# Designing a minibinder against an archaeal transglutaminase-like protein

How can a small protein grip a surface where oily and charged side chains lie side by side? Covering nonpolar groups is favorable, but covering a charge costs energy unless a partner replaces the water it loses. This is the problem posed by a largely helical site on a transglutaminase-like domain-containing protein from Candidatus Bathyarchaeota archaeon.

Target sequence: MTASSCSQEAIEMYRRISERLTDVSMLGRLKEFFKSRPTLSQLLEWVHDRVQFNKGDILRHNDPFEILAYGQGKCREFSVLFTALCLANSYRARLVLDMSDHVWTEIWNAEQNRWVHVDPSEKRINDPEMYERDWNKNLTEVYAFENGKLEDVTERYKRREQNISRKSLEWSRRS

Starting binder, 64 residues: MIKYKFTEIGPGEYESTMEVNGIEVSVNLKENKDTKGFTEKQIENILLIKIIEKFYEEKKRRKV

The two are predicted to dock like this:
Amino acid sequence: MTASSCSQEAIEMYRRISERLTDVSMLGRLKEFFKSRPTLSQLLEWVHDRVQFNKGDILRHNDPFEILAYGQGKCREFSVLFTALCLANSYRARLVLDMSDHVWTEIWNAEQNRWVHVDPSEKRINDPEMYERDWNKNLTEVYAFENGKLEDVTERYKRREQNISRKSLEWSRRS
Amino acid sequence: MIKYKFTEIGPGEYESTMEVNGIEVSVNLKENKDTKGFTEKQIENILLIKIIEKFYEEKKRRKV
């Protein structure tokens, strides 16, 4: 047993949510919100148009339709709804849980053969270093959930060496 | 993206109609204890859900 009972409850909850996100009837209904396949950016805007982030004491929901009906949520609600909409629109997507209390999404990029970070509540695409860089987190337990299957993805979210960052910064300034 | 609107047809009662791919559906929502105090956006979301559910079932009935 490597985690507290609270940690294991969270892992089990997201495992079960990820399993429920494969429900064909639910995904078929979610797809009907769109006439054609939306881009990831369009899906992010769609979610933010209909769900308000609320830090306060609100009801919490794990079902995409309940999330939408209530129209308020935190990182969990944004990520669950966004991931469900991605799945409904033929993206391969999964939930990612940072055990220090944050949730986001990964989308499979088949052209590059890799998972791409998306933070639905922060509307950020492909910026996995943001949590350690901007939030000063020290990420130690980050798990991805796809249809009940868990993968440790911590290393994908650790900040890379400073030298790499400086080279990118220098290029930006000279460009 | 589906655009729709709703109309308040009486105190606490809302109606919305939408046409998608030649299928027209109408739904109604009457305010109750579970929706009391909901904002216009929350009411809109509920009506959208009802419309999509009805459209999905009608599409299945037509074997489309």
């Amino acid at each position: 047993m490597t985690a507290s009972s609270c940690s294991q409850e969270a892992i089990e909850m997201y495992r079960r949510i990820s399993e429920r996100l494969t429900d064909v009837s639910m995904l078929g209904r979610l797809k009907e919100f769109f006439k054609s396949r939306p881009t990831l950016s369009q899906l992010l805007e769609w979610v933010h148009d209909r769900v308000q982030f609320n830090k306060g004491d609100i009801l919490r929901h794990n079902d995409p339709f309940e999330i939408l009906a209530y129209g308020q949520g935190k990182c969990r609600e944004f990520s669950v709804l966004f991931t469900a909409l991605c799945l409904a629109n033929s993206y391969r997507a999964r939930l990612v849980l940072d055990m220090s209390d944050h949730v986001w999404t990964e989308i499979w990029n088949a052209e590059q053969n890799r998972w791409v970070h998306v933070d639905p509540s922060e509307k950020r695409i492909n910026d996995p270093e943001m949590y350690e860089r901007d939030w000063n987190k020290n990420l130690t337990e980050v798990y991805a959930f796809e249809n009940g299957k868990l993968e440790d993805v911590t290393e994908r979210y650790k900040r890379r060496e400073q030298n790499i960052s400086r080279k990118s910064l220098e290029w930006s300034r000279r460009s | 993206m589906i655009k729709y609107k709703f109309t308040e047809i009486g105190p606490g009662e809302y109606e919305s109609t939408m046409e998608v791919n030649g299928i027209e559906v109408s739904v109604n929502l009457k305010e109750n204890k579970d929706t009391k105090g909901f904002t216009e956006k929350q009411i809109e979301n509920i009506l959208l859900i009802k419309i999509i559910e009805k459209f999905y079932e009608e599409k299945k009935r037509r074997k489309v």

All structures and outcomes here come from computation, with no experimental measurement behind them.

The starting binder lays a helix across the site. Its L48, I49 and I52 meet a nonpolar patch that includes target F33, F65, L68 and A69, while its E53 and E57 pair with target R29 and its K59 with target E32. Its N-terminal loop lies against target F33, F34 and W46.

Substitutions always refer to the binder. Each variant is built on and compared with the incumbent, the best design so far, and is carried forward only if it does better.

## L48E + K59F

My read on L48E + K59F is a large predicted loss in affinity. In the incumbent, helix residue L48 rests against target F33, and K59 forms a salt bridge with target E32. The variant cannot be placed reliably, so its contacts are unknown. A carboxylate beside an aromatic ring is plausibly costly, and phenylalanine cannot replace an ion pair.

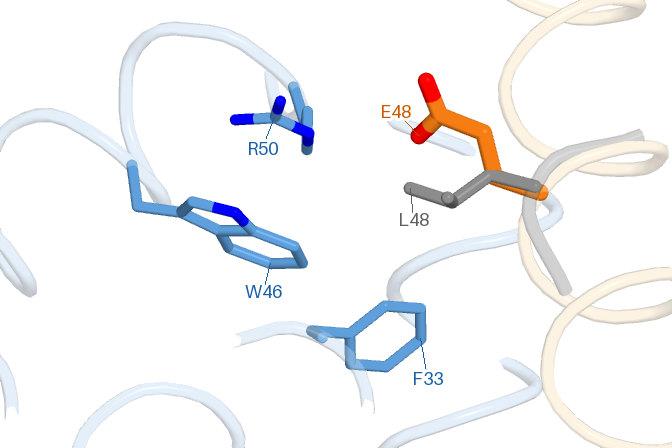
L48E near target F33, W46 and R50, with the variant laid onto the earlier pose; the old side chain is gray, the new one orange and target residues blue. In every panel, a dashed line is a polar contact in that particular model; the text counts only contacts that most of the models share.

## K3D + K41R

For K3D + K41R, the prediction is improved binding. Loop residue K3 has no lasting partner, whereas D3 forms a salt bridge with target K35. In the helix, K41 hydrogen-bonds to the backbone of target D49, and R41 instead lies against target R50. Charge complementarity is an attractive explanation, though either substitution may contribute. This variant becomes the incumbent.

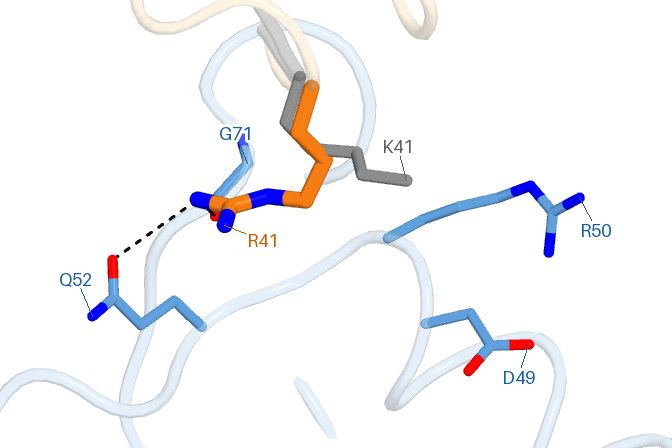
K41R with target D49, R50, Q52 and G71.

## R41K + Q42P

If R41K + Q42P is introduced, binding is expected to weaken sharply. K41 keeps the contact with target R50 and regains the bond to target D49. Binder Q42 hydrogen-bonds to the backbone of target Y70, but P42 only grazes target A69 and Y70. Proline cannot donate that bond and may distort the helix, making it the likelier culprit.

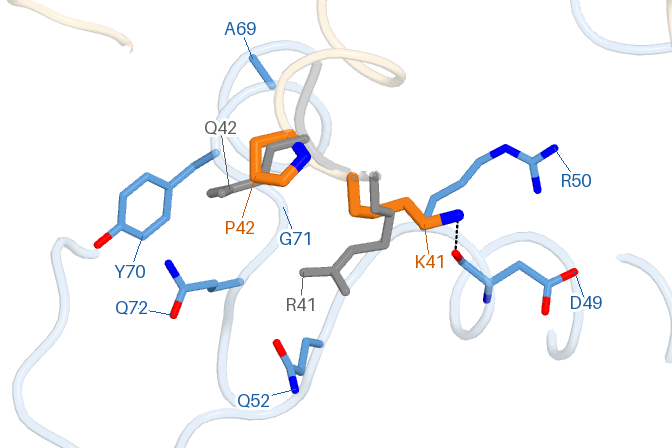
R41K + Q42P with target D49, R50, A69 and Y70.

## M1W + L48W

Relative to the incumbent, M1W + L48W greatly weakens the modelled association. At the N-terminus, W1 keeps methionine's contacts with target F34 and W46 but loses target Q42. W48 touches target F33 and W46, as leucine does, and also reaches target R50. The contacts do little to explain so large a loss, though two bulky indoles near target W46 may fit poorly.

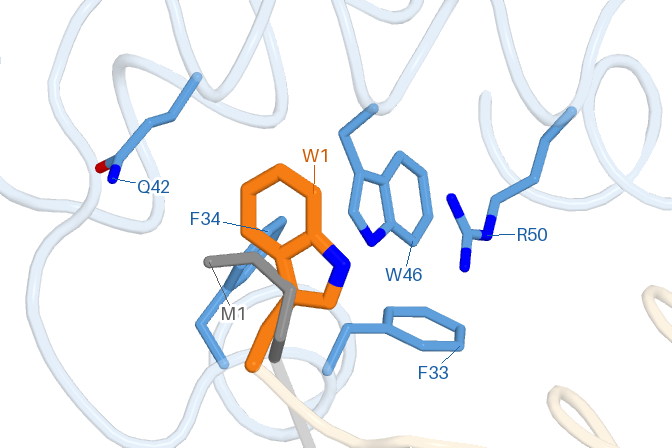
M1W with target F33, F34, Q42, W46 and R50.

## I2V + D3L

I read I2V + D3L as a probable loss in computed affinity. Binder I2 lies against target F33 and F34 and makes a backbone hydrogen bond with F33, while D3 pairs with target K35. Neither replacement holds on to the target. Valine has the same backbone groups as isoleucine, so the missing bond suggests that the loop has shifted.

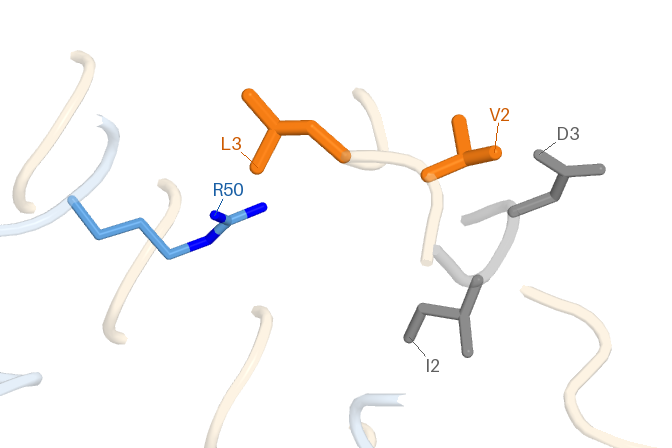
I2V + D3L with target R50, the old binder laid onto the new pose.

## E53T + K59E

The prediction for E53T + K59E is essentially unchanged binding. T53 still touches target R29, with a hydrogen bond in place of glutamate's salt bridge, and binder I52 gains contact with R29 too. E59 trades a salt bridge with target E32 for a like-charge encounter. These ion pairs may contribute little, or gains and losses may cancel. The incumbent stays.

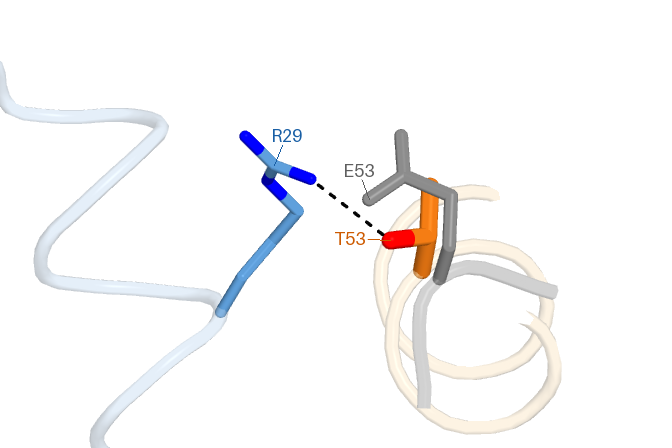
E53T with target R29.

## E44D + E57K

With E44D + E57K introduced, binding is predicted to improve. Helix residue E44 has no lasting partner, but the shorter D44 forms a salt bridge with target R50. Binder Y4 and N45 gain hydrogen bonds to R50, and binder R41 gains one to its backbone. K57 gives up glutamate's bridge to target R29 and finds no replacement.

Aspartate plausibly holds target R50 where other groups can reach it, although the pair is tested together. This variant is the new incumbent.

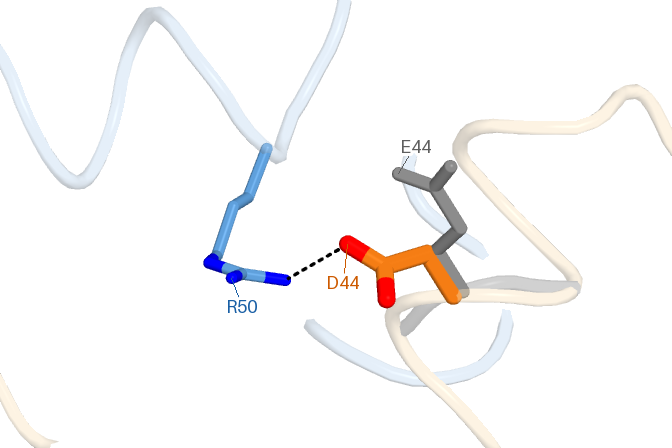
E44D with target R50.

## M1F + K60L

Against the incumbent, M1F + K60L weakens the predicted association. F1 keeps methionine's contacts with target F34 and W46 and adds target Q42, while position 60 stays off the target with either side chain. However, the bridge from binder D3 to target K35 disappears. The rigid ring may reposition the loop at that bridge's expense.

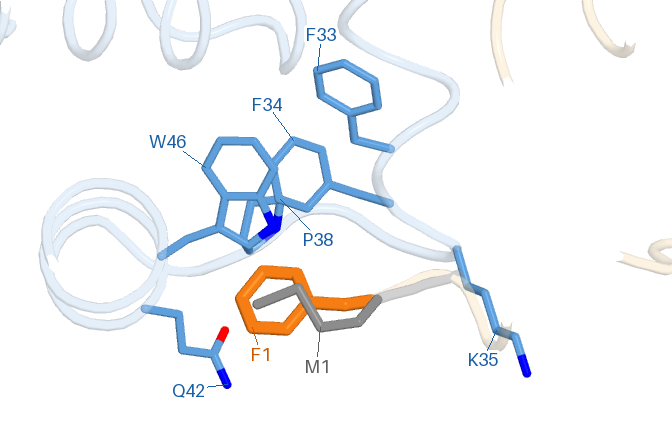
M1F with target F34, K35, Q42 and W46.

## N45Y + I49K

My reading of N45Y + I49K is a steep drop in predicted affinity. In the incumbent, N45 hydrogen-bonds to the backbones of target R50 and L68 and to the R50 side chain. Binder I49 sits against target F65, L68 and A69. No dependable binding mode emerges for the variant. Tyrosine probably cannot reproduce the compact amide's bonds, and lysine brings charge to a nonpolar patch.

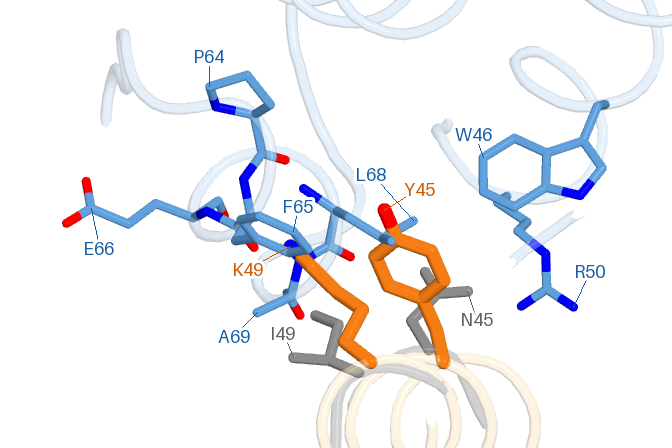
N45Y + I49K, laid onto the earlier pose, with target R50, F65, L68 and A69.

## N45R + K57D

For N45R + K57D, the computed verdict is much weaker binding. The model leaves the variant's placement unresolved. Since K57 has no regular partner to lose, suspicion falls on position 45. Arginine, like tyrosine, is much larger than asparagine, and it would also put positive charge beside target R50.

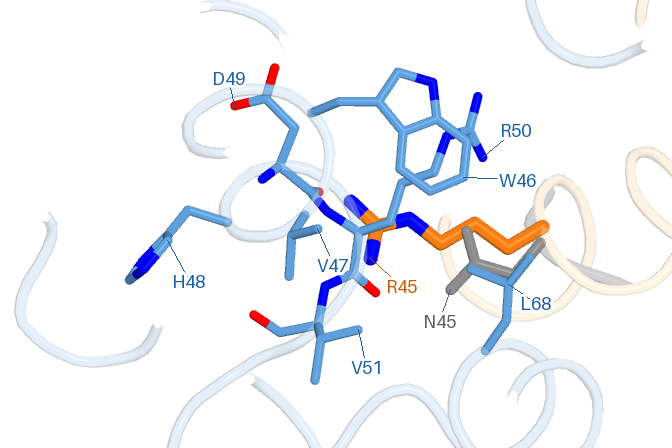
N45R, laid onto the earlier pose, with target W46, D49, R50 and L68.

## I2F + I52E

Introducing I2F + I52E is expected to weaken binding greatly. F2 keeps its backbone bond and contact with target F33, but touches target E32 instead of F34. E52 retains isoleucine's neighbors, target R29, E32 and F33, and adds a salt bridge with R29. Elsewhere, binder D3 releases target K35, and binder Y4 and R41 lose their bonds to target R50. The new bridge may not repay the cost of an acid beside target F33 and E32.

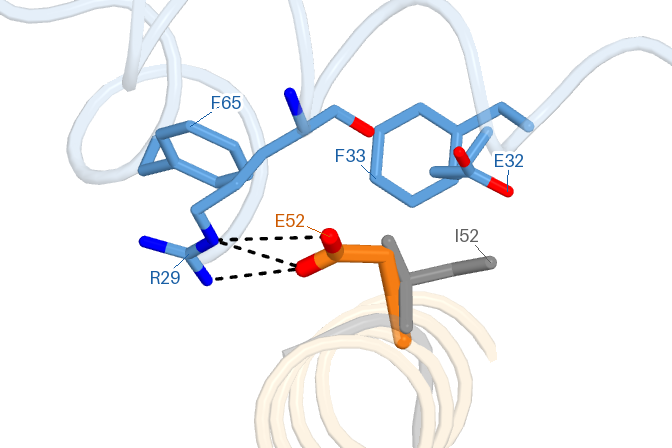
I52E with target R29, E32, F33 and F65.

## I49W + Y56W

Compared with the incumbent, I49W + Y56W markedly weakens the modelled association. Binder I49 ordinarily fits against target F65, L68 and A69, and binder Y56 against target G28 and R29. With both enlarged, the binder finds no convincing placement. Steric crowding is a reasonable inference, but it could arise at either position.

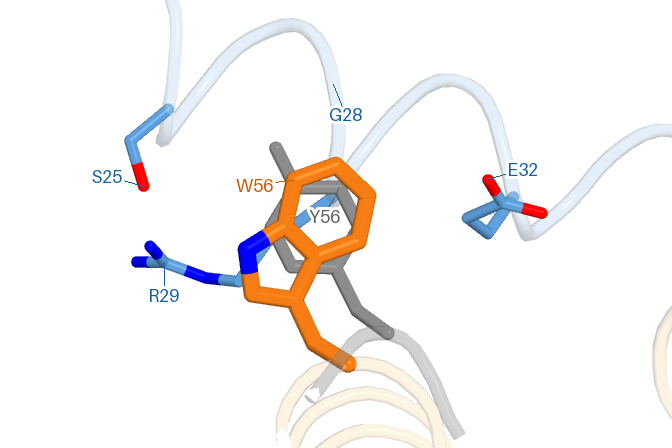
Y56W with target S25, G28, R29 and E32.

## I46W + L48M

I take I46W + L48M to be a loss in predicted affinity. Binder I46 touches target A69, whereas its tryptophan replacement makes no lasting contact. M48 keeps leucine's partners, target F33, W46 and R50. Binder Y4 and R41 lose their hydrogen bonds to target R50, and R41 also loses one to the target G71 backbone. A changed helix fit may be disturbing these polar contacts.

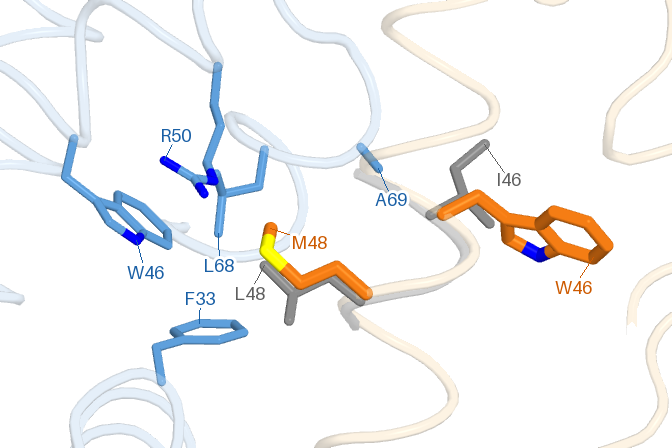
I46W + L48M with target F33, W46, R50, L68 and A69.

## Q42E + I49S

The prediction for Q42E + I49S is far weaker binding. The variant has no trustworthy docked structure. Glutamate lacks the amide donor that binder Q42 can offer the target Y70 backbone, and serine is too small and polar to cover target F65, L68 and A69. Position 49 may need both moderate size and nonpolar character, though none of its substitutions is tested alone.

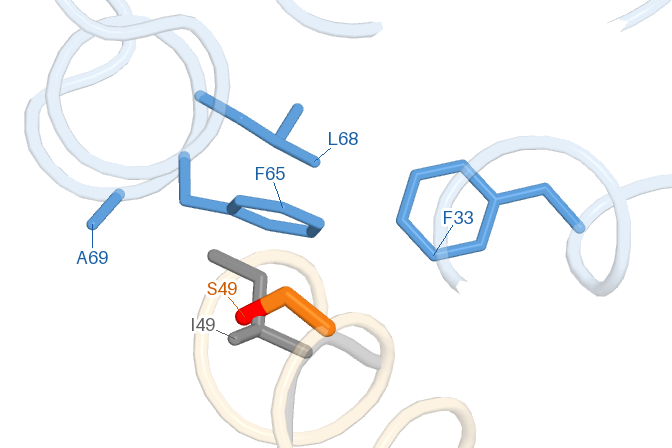
I49S, laid onto the earlier pose, with target F33, F65, L68 and A69.

## N21D + F55Y

If the binder takes N21D + F55Y, binding is expected to improve. Loop position 21 stays off the target before and after. Y55 rests against target E32 just as phenylalanine does, and binder L48 loses contact with target R50. These contacts do not explain the gain, though a hydroxyl may suit the polar surroundings. This variant becomes the incumbent.

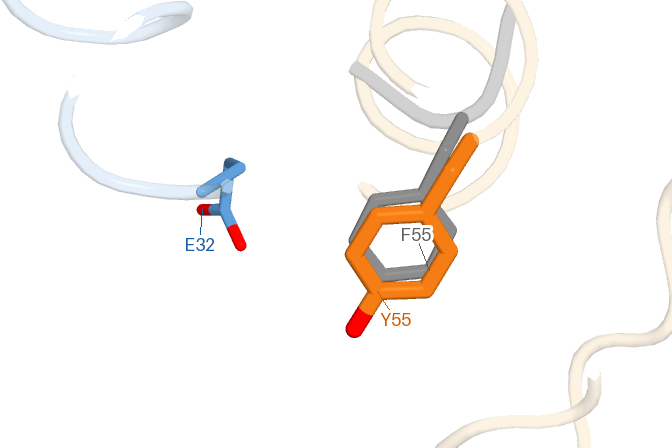
F55Y with target E32.

## Y4F + K59G

Relative to the incumbent, Y4F + K59G severely weakens the predicted association. F4 touches target R50 but loses tyrosine's hydrogen bond, and G59 loses the bridge to target E32. Binder V20 gains contact with target E32, and binder Y56 bonds to the target G28 backbone. Meanwhile, binder M1 releases target W46, D3 releases target K35, and R41 loses its bond to the target R50 backbone.

The earlier variant containing K59E loses the same E32 bridge with little net effect. That points toward the missing hydroxyl, or toward glycine destabilizing the helix.

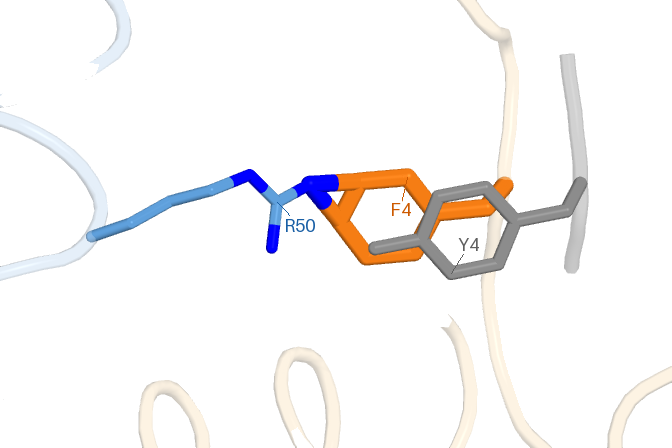
Y4F with target R50.

## D44E + Y55F

My read on D44E + Y55F, which restores two starting residues, is a large loss in computed affinity. F55 still lies against target E32. E44 loses the bridge to target R50, and the hydrogen bonds that binder Y4, R41 and N45 gained alongside D44 vanish too. This mirror image supports the inference that aspartate's shorter reach organizes the network, although Y55F may share the cost.

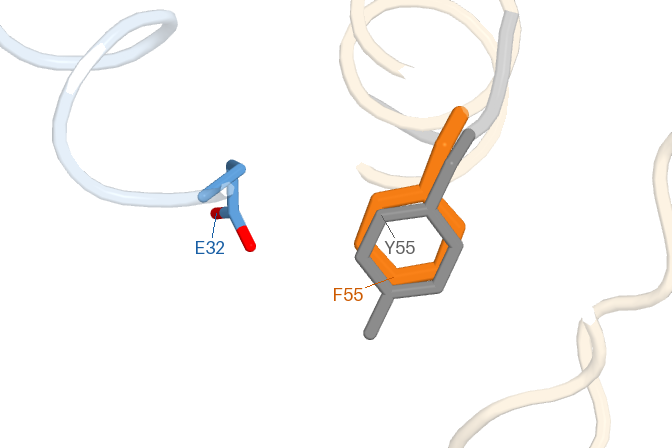
Y55F with target E32.

## L48P + E53R

For L48P + E53R, the modelled result is much weaker binding. In the incumbent, L48 contacts target W46 and E53 pairs with target R29, but the variant cannot be positioned with confidence. Proline probably disrupts the middle of the binding helix, and arginine would face a like charge.

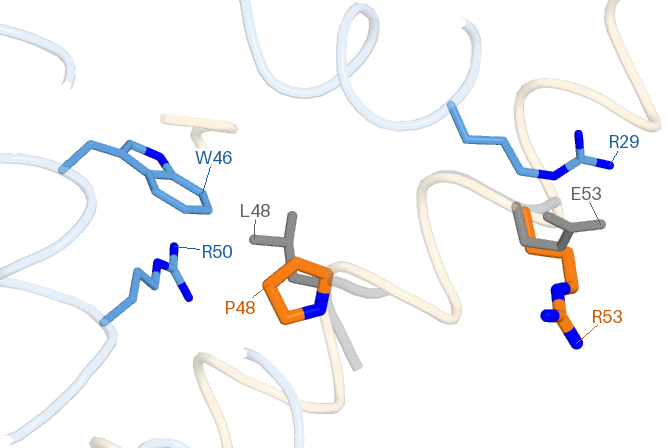
L48P + E53R, laid onto the earlier pose, with target R29, W46 and R50.

## The resulting design

The best design carries K3D + N21D + K41R + E44D + F55Y + E57K. It is predicted to bind far better than the starting binder, and its interface is modelled with confidence.

Final sequence: MIDYKFTEIGPGEYESTMEVDGIEVSVNLKENKDTKGFTERQIDNILLIKIIEKYYKEKKRRKV

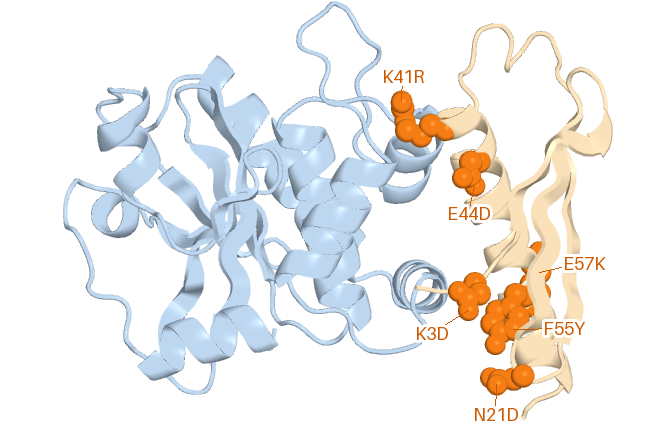
The whole final complex, with the target pale blue, the binder pale orange and side chains that differ from the start as orange spheres.

## What this target wants from a binder

Because substitutions come in pairs, preferences at single positions remain inferences. The predictions favor medium-sized aliphatic side chains at the center: binder I46 against target A69, I49 against target F65, L68 and A69, L48 against target W46, and I52 against target F33.

They also favor a precise polar network around target R50, with a short acid at binder position 44, a compact amide at 45, tyrosine at 4 and arginine at 41. Binder Q42 supplies a hydrogen bond to the target Y70 backbone. In the loop, the favored arrangement is flexible M1 beside target W46, I2 against target F33, and an acid at position 3 for target K35.

Near target G28, R29 and E32, the best design keeps tyrosines at binder positions 55 and 56, while the salt bridges from positions 53, 57 and 59 appear more negotiable. The predictions argue against charged or oversized residues in the nonpolar center, large replacements for binder N45, bulky rings at the N-terminus, and proline or glycine in the binding helix.